Biochemist: An aspartate sits in a loop of the target, with an isoleucine and a valine close by. The protein is a RelE/ParE family toxin from an Actinomycetes type II toxin-antitoxin system, and the binder is a nanobody.

Target sequence: MWTVADHPDAEREYAKLDAREAVAVDNAIAKLKQSGPGLPFPHSSAVKGATKLRELRPRGGRSLTRALYRRIGDVFVIGAYGPEAQHDSKGFDRACRAAEERLNQIEE

Starting nanobody: QVQLQESGGGLVQPGGSLRLSCAASGTASLSLPAGWYRQAPGKERELVASIMGARFTIYAESVEGRFTISRDNVKNTLYLQMNSLKPEDTAMYYCRDNLLPSWGQGTQVTVSS

With each chain numbered sequentially, how do the two meet?

Structural biologist: The structures and binding effects, however plausible, are computed rather than measured. That aspartate, D74, hydrogen-bonds to binder framework residue Y37. Also in the framework, E44 hydrogen-bonds to the backbone of target M1, and L47 rests on target T3. P33 in CDR1 lies against target I72. In CDR2, M52 covers target I72 and V75, I58 meets V75, and F56 lies across H7, P8, V77 and I106. Each round makes replacements in the template, the best nanobody so far.

Biochemist: Assume I58V and L100S are introduced. Is binding predicted to drop?

Structural biologist: No, it's predicted to rise, and both enter the template. The smaller V58 keeps target V75 and adds A5, so it may fit these small nonpolar strand residues more neatly. Position 100 in CDR3 has no lasting contact either way, though its share of the gain can't be separated.

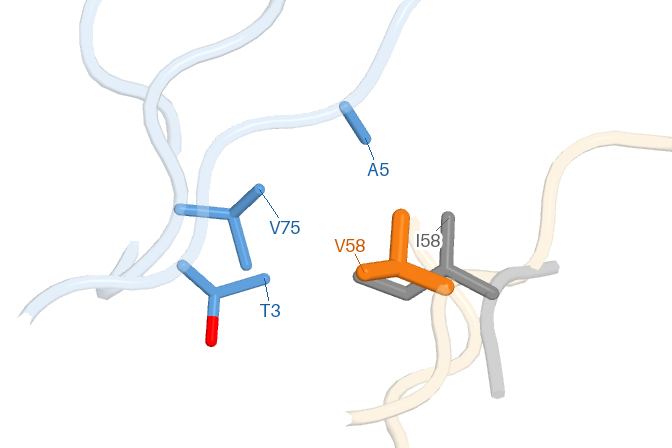
I58V beside target T3, A5 and V75, with the old side chain gray, the new one orange and target residues blue. These views use one predicted model apiece and draw its polar contacts as dashes; a bond that most other predictions lack is treated as absent in the text.

Biochemist: Does the variant with P33R and V58T bind less well than the template?

Structural biologist: Yes, far less well by prediction, with no reliable binding arrangement. Arginine puts a long, charged chain where proline meets target I72, and threonine brings a hydroxyl to A5 and V75. Either could spoil a nonpolar contact.

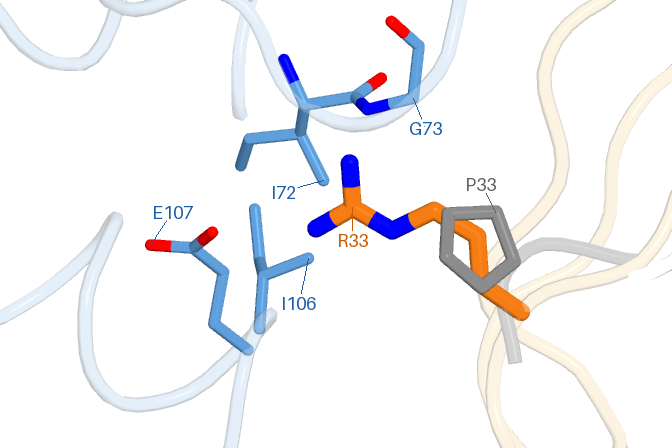
P33R overlaid on the template's pose, near target I72, G73, I106 and E107.

Biochemist: How do F56Q and Y59S alter recognition of the target?

Structural biologist: Predicted recognition worsens sharply, and the nanobody can't be placed with confidence. The template's F56 spans target D6, H7, P8, V77 and I106, while its Y59 has no stable contact. Trading that broad ring for a polar amide is the likelier cause.

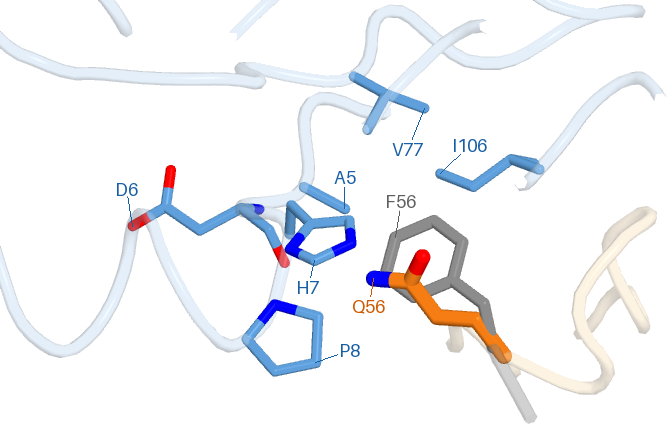
F56Q overlaid on the template's pose, with target H7, P8, V77 and I106.

Biochemist: Suppose M52R, G53A and V58I go in. Is binding predicted to fall?

Structural biologist: Yes, steeply, leaving no trustworthy complex. Arginine would bring charge onto target I72 and V75, and alanine adds a methyl where glycine grazes I106. Isoleucine at 58 is compatible with the starting complex, so I suspect the other two more.

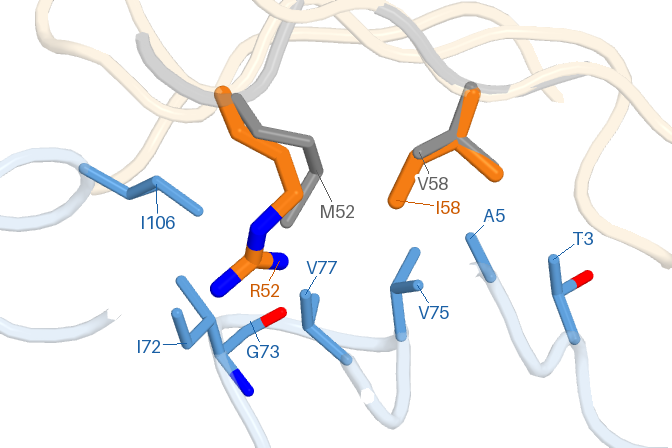
M52R and V58I overlaid on the template's pose, near target A5, I72, V75 and I106.

Biochemist: With M52L, R55S and N98H, does the nanobody bind less well?

Structural biologist: No, it's predicted to bind better, and all three are kept. L52 covers target I72 and V75 as methionine does, and binder P33 now also reaches G73. Positions 55 and 98 make no persistent contact before or after. A less flexible leucine may suit the patch, but it can't take sole credit.

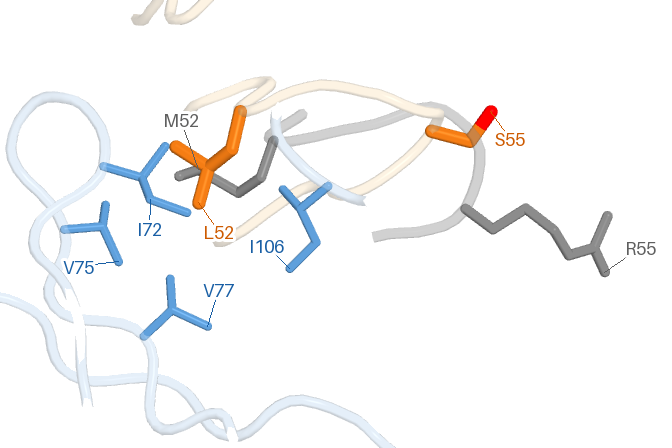
M52L and R55S with target I72, V75, V77 and I106.

Biochemist: What do L52V, A54Y and F56I do to recognition?

Structural biologist: It worsens greatly in the prediction. V52 still meets target I72 and V75, but I56 loses V77 while keeping H7 and I106 and adding P8. Y54 gives up alanine's light touch on I106 and E108. Binder V58 gains T3, and P33 loses G73. The smaller side chains at 52 and 56 may fill the site less completely.

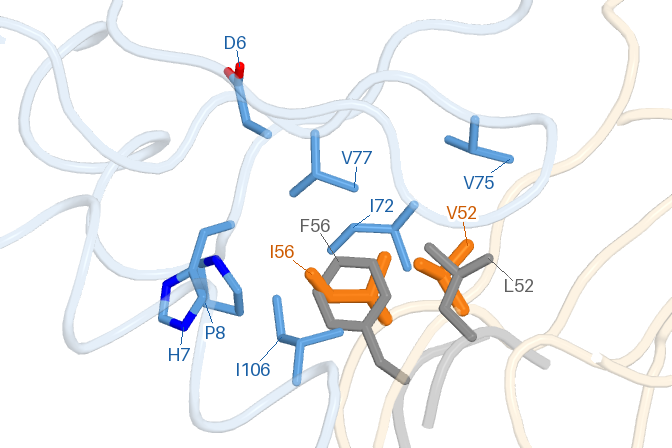
F56I and L52V among target H7, P8, I72, V75, V77 and I106.

Biochemist: Assume A28T and T57K. Is binding predicted to drop?

Structural biologist: No, it's predicted to stay about level, so the template stands. Neither position, in CDR1 and CDR2 respectively, engages the target steadily with either side chain.

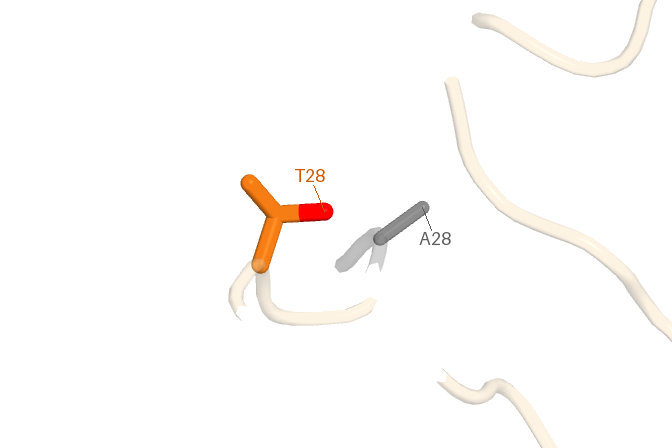
A28T, with no target residue close enough to draw.

Biochemist: Does the variant carrying G53S and F56T bind less well?

Structural biologist: Yes, predicted binding is much weaker, with no dependable placement. Threonine is probably too small and polar to replace a ring spanning target H7, V77 and I106. Serine may also crowd the spot where glycine skims I106.

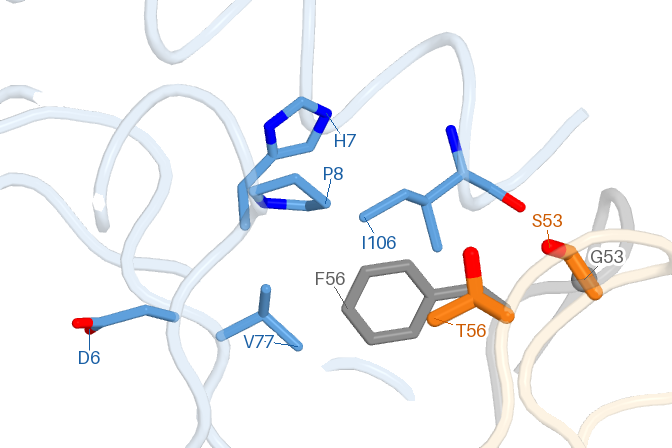
G53S and F56T near target H7, P8, V77 and I106.

Biochemist: How do L52F and F56S change recognition?

Structural biologist: It's predicted to deteriorate badly, and no convincing complex forms. A ring at 52 evidently doesn't make up for removing the one at 56. Serine would leave target V77 and I106 poorly covered, and phenylalanine may be too bulky over I72 and V75.

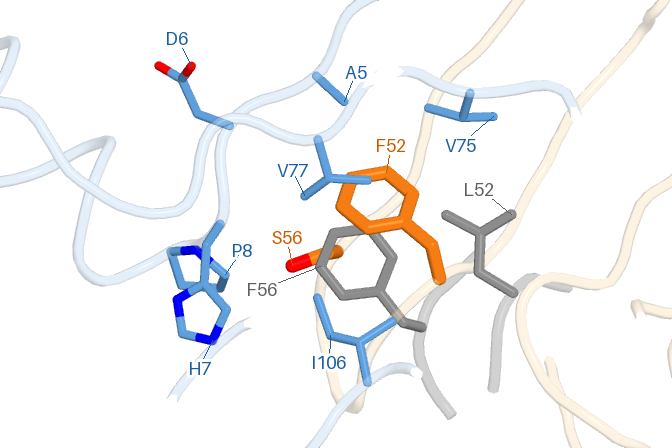
L52F and F56S with target H7, V75, V77 and I106.

Biochemist: If L52I and T57L are introduced, is binding predicted to drop?

Structural biologist: Yes, it's predicted to drop. Yet I52 keeps target I72 and V75 and adds I106, while position 57 stays out of steady contact. The contacts don't explain this loss.

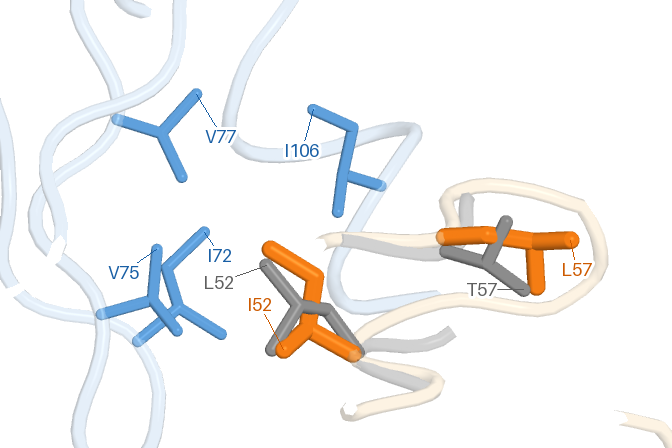
L52I and T57L near target I72, V75, V77 and I106.

Biochemist: Does combining P33R with L52F give a poorer binder than the template?

Structural biologist: Yes, a far poorer one by prediction, with no credible arrangement. Binder P33 and L52 both rest on target I72, and also meet G73 and V75 respectively. Enlarging both may overcrowd that area, though neither replacement appears alone.

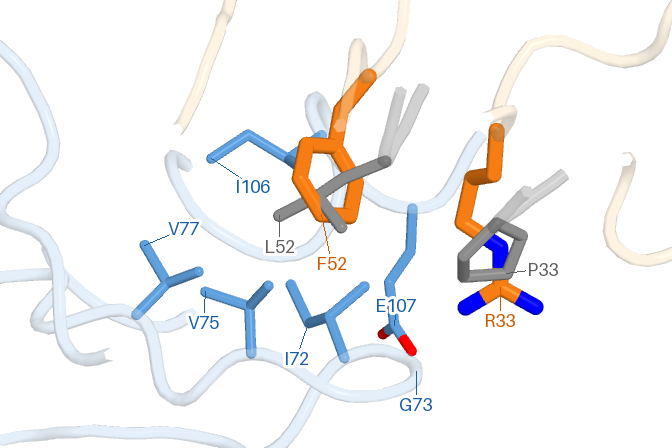
L52F and P33R around target I72, G73, V75 and I106.

Biochemist: How do L32G and A54G affect recognition?

Structural biologist: Predicted recognition worsens. G54 brushes target Q105 instead of I106 and E108, and position 32 has no regular contact. Binder G53 gains a backbone hydrogen bond to I106 and F56 gains A5 and D6, but P33 loses G73 and L52 loses V75. The glycines may loosen the loops, letting them shift off the central patch.

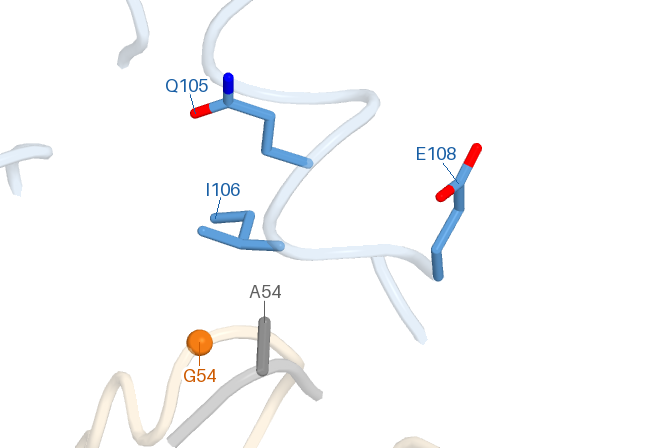
A54G beside target Q105, I106 and E108.

Biochemist: Assume L52M, G53D and F56Y. Is binding predicted to weaken?

Structural biologist: Yes, severely, and the placement becomes uncertain. Methionine fits at 52 in earlier templates, so suspicion falls on the charge next to target I106 or the hydroxyl added to the ring over V77. Both are costly to bury without a polar partner.

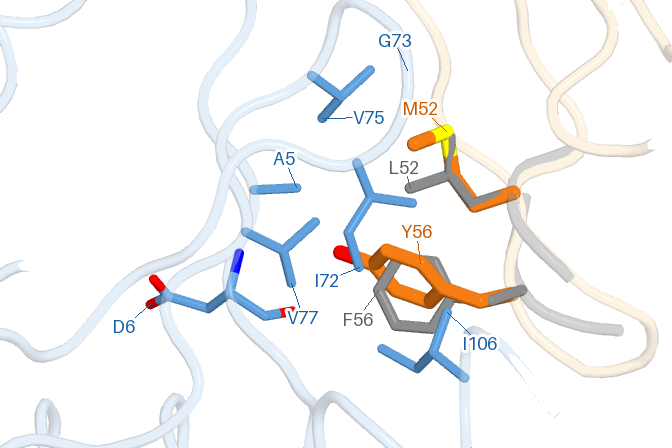
F56Y and L52M overlaid on the template's pose, with target I72, V75, V77 and I106.

Biochemist: Does the variant with L52M, A54V and V58W bind less well?

Structural biologist: Yes, far less well in the model, which finds no reliable complex. Tryptophan probably overfills the space valine occupies against target A5 and V75. The extra bulk at 54, near I106 and E108, could contribute too.

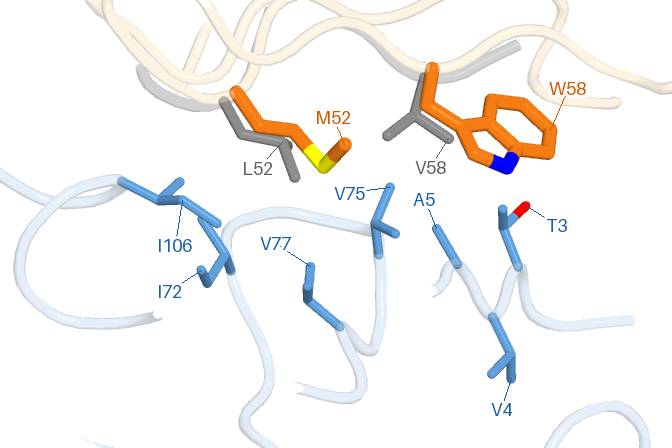
L52M and V58W near target T3, A5, I72 and V75.

Biochemist: How is recognition altered by L52V, G53Y and F56V?

Structural biologist: It's predicted to worsen greatly, with no well-defined binding mode. The valines shorten the side chains covering target I72, V75, H7 and V77, while tyrosine adds a large ring beside I106. Nonpolar character alone seems insufficient if the shapes don't match.

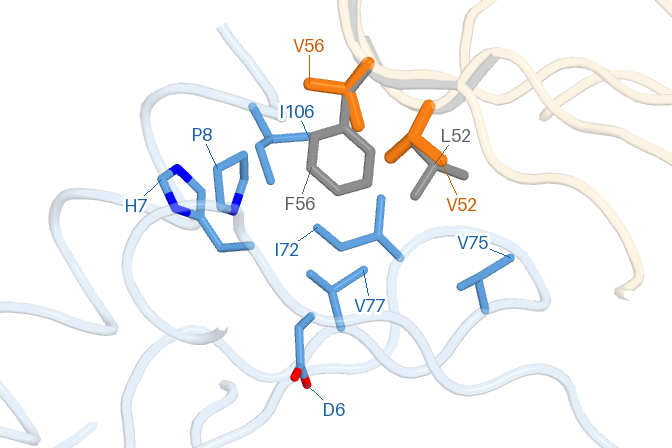
F56V and L52V overlaid on the template's pose, with target H7, I72, V75, V77 and I106.

Biochemist: Suppose A28T, L32S and P101D are introduced. Is binding predicted to drop?

Structural biologist: No, it's predicted to rise, and the template takes all three. None holds a target contact before or after. However, in CDR3, R96 now forms a salt bridge with target D74, and H98 settles against G73. The effect looks indirect, perhaps because removing proline lets CDR3 rearrange.

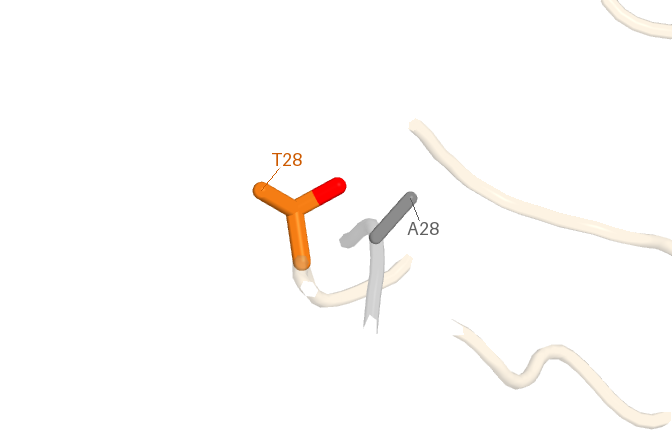
A28T, with no target residue within drawing range.

Biochemist: Does adding A34V and T57K make it bind less well?

Structural biologist: No, predicted binding improves, and both are carried forward. Neither position has a sustained target contact, so contacts offer no explanation. T57K belongs to the earlier neutral pair, which points tentatively to V34, perhaps supporting neighbouring P33, but the template has since changed.

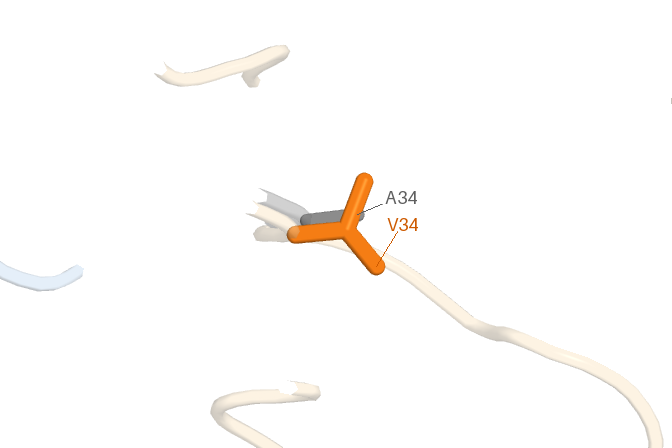
A34V, with no target residue near enough to show.

Biochemist: What happens to recognition with F56N and Y59K?

Structural biologist: It falls sharply in the prediction, and no arrangement is convincing. The template's F56 rests on target V77 and I106, which a short polar asparagine would cover poorly. Lysine also replaces a tyrosine that just reaches target T3, probably the smaller loss.

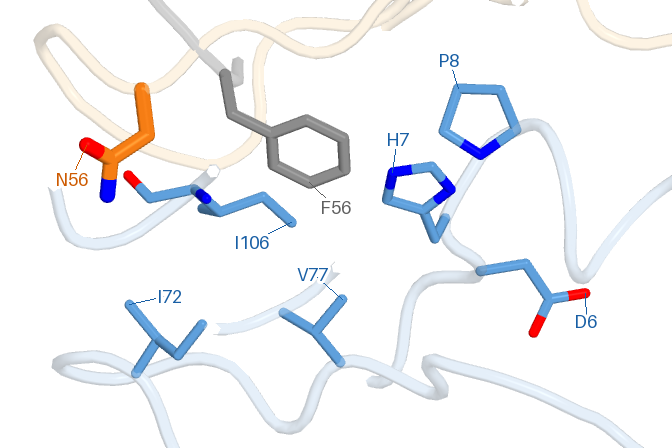
F56N among target H7, P8, V77 and I106.

Biochemist: Assume S50H, A54S and F56W. Is binding predicted to drop?

Structural biologist: Yes, heavily, without a dependable complex. Histidine may crowd target V75, which serine only grazes, and tryptophan may be too large over V77 and I106. The template's A54 hydrogen-bonds to target E108 backbone to backbone, which serine could in principle preserve.

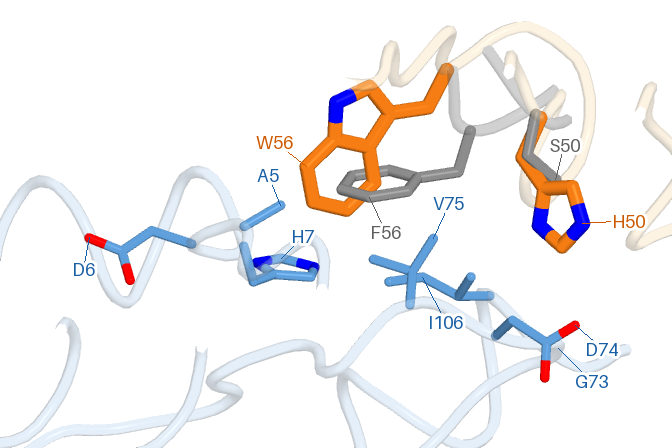
F56W and S50H near target H7, D74, V75 and I106.

Biochemist: Which design comes out best overall?

Structural biologist: The template carrying A28T, L32S, A34V, M52L, R55S, T57K, I58V, N98H, L100S and P101D. It's predicted to bind far better than the starting nanobody, with a confidently modelled interface.

Final sequence: QVQLQESGGGLVQPGGSLRLSCAASGTTSLSSPVGWYRQAPGKERELVASILGASFKVYAESVEGRFTISRDNVKNTLYLQMNSLKPEDTAMYYCRDHLSDSWGQGTQVTVSS

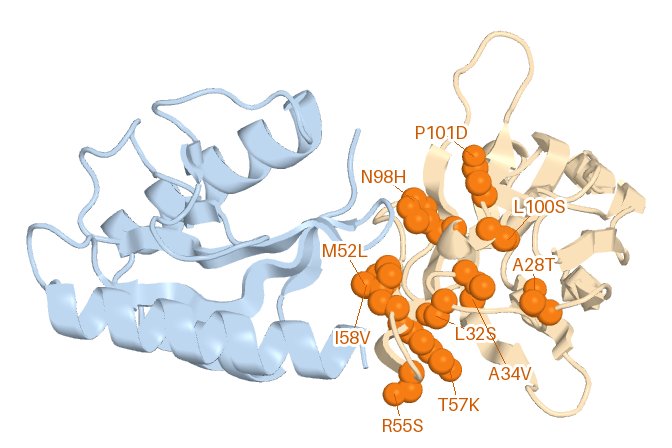
The final complex, with the target pale blue, the binder pale orange and side chains that differ from the start as orange spheres.

Biochemist: So what does this target want from a binder?

Structural biologist: The predictions favor a closely fitted nonpolar core. In the binder, that means proline at 33 against target I72 and G73, leucine at 52 over I72, V75 and I106, phenylalanine at 56 on V77 and I106, and a compact valine at 58 on A5 and V75.

Around that core, they favor polar partners. Target D74 takes a hydrogen bond from binder Y37 and a salt bridge from R96, while target K33 pairs with binder E61. Binder H98 rests on G73, and the backbone of A54 bonds to that of target E108. Replacements outside direct contact can also help, possibly by shaping the loops.

They argue against charge or much extra bulk at 33, 52 and 58, and for keeping G53 and A54. Every variant that replaces F56 or G53 is predicted to bind far worse, though each carries other replacements, so those preferences remain inferences.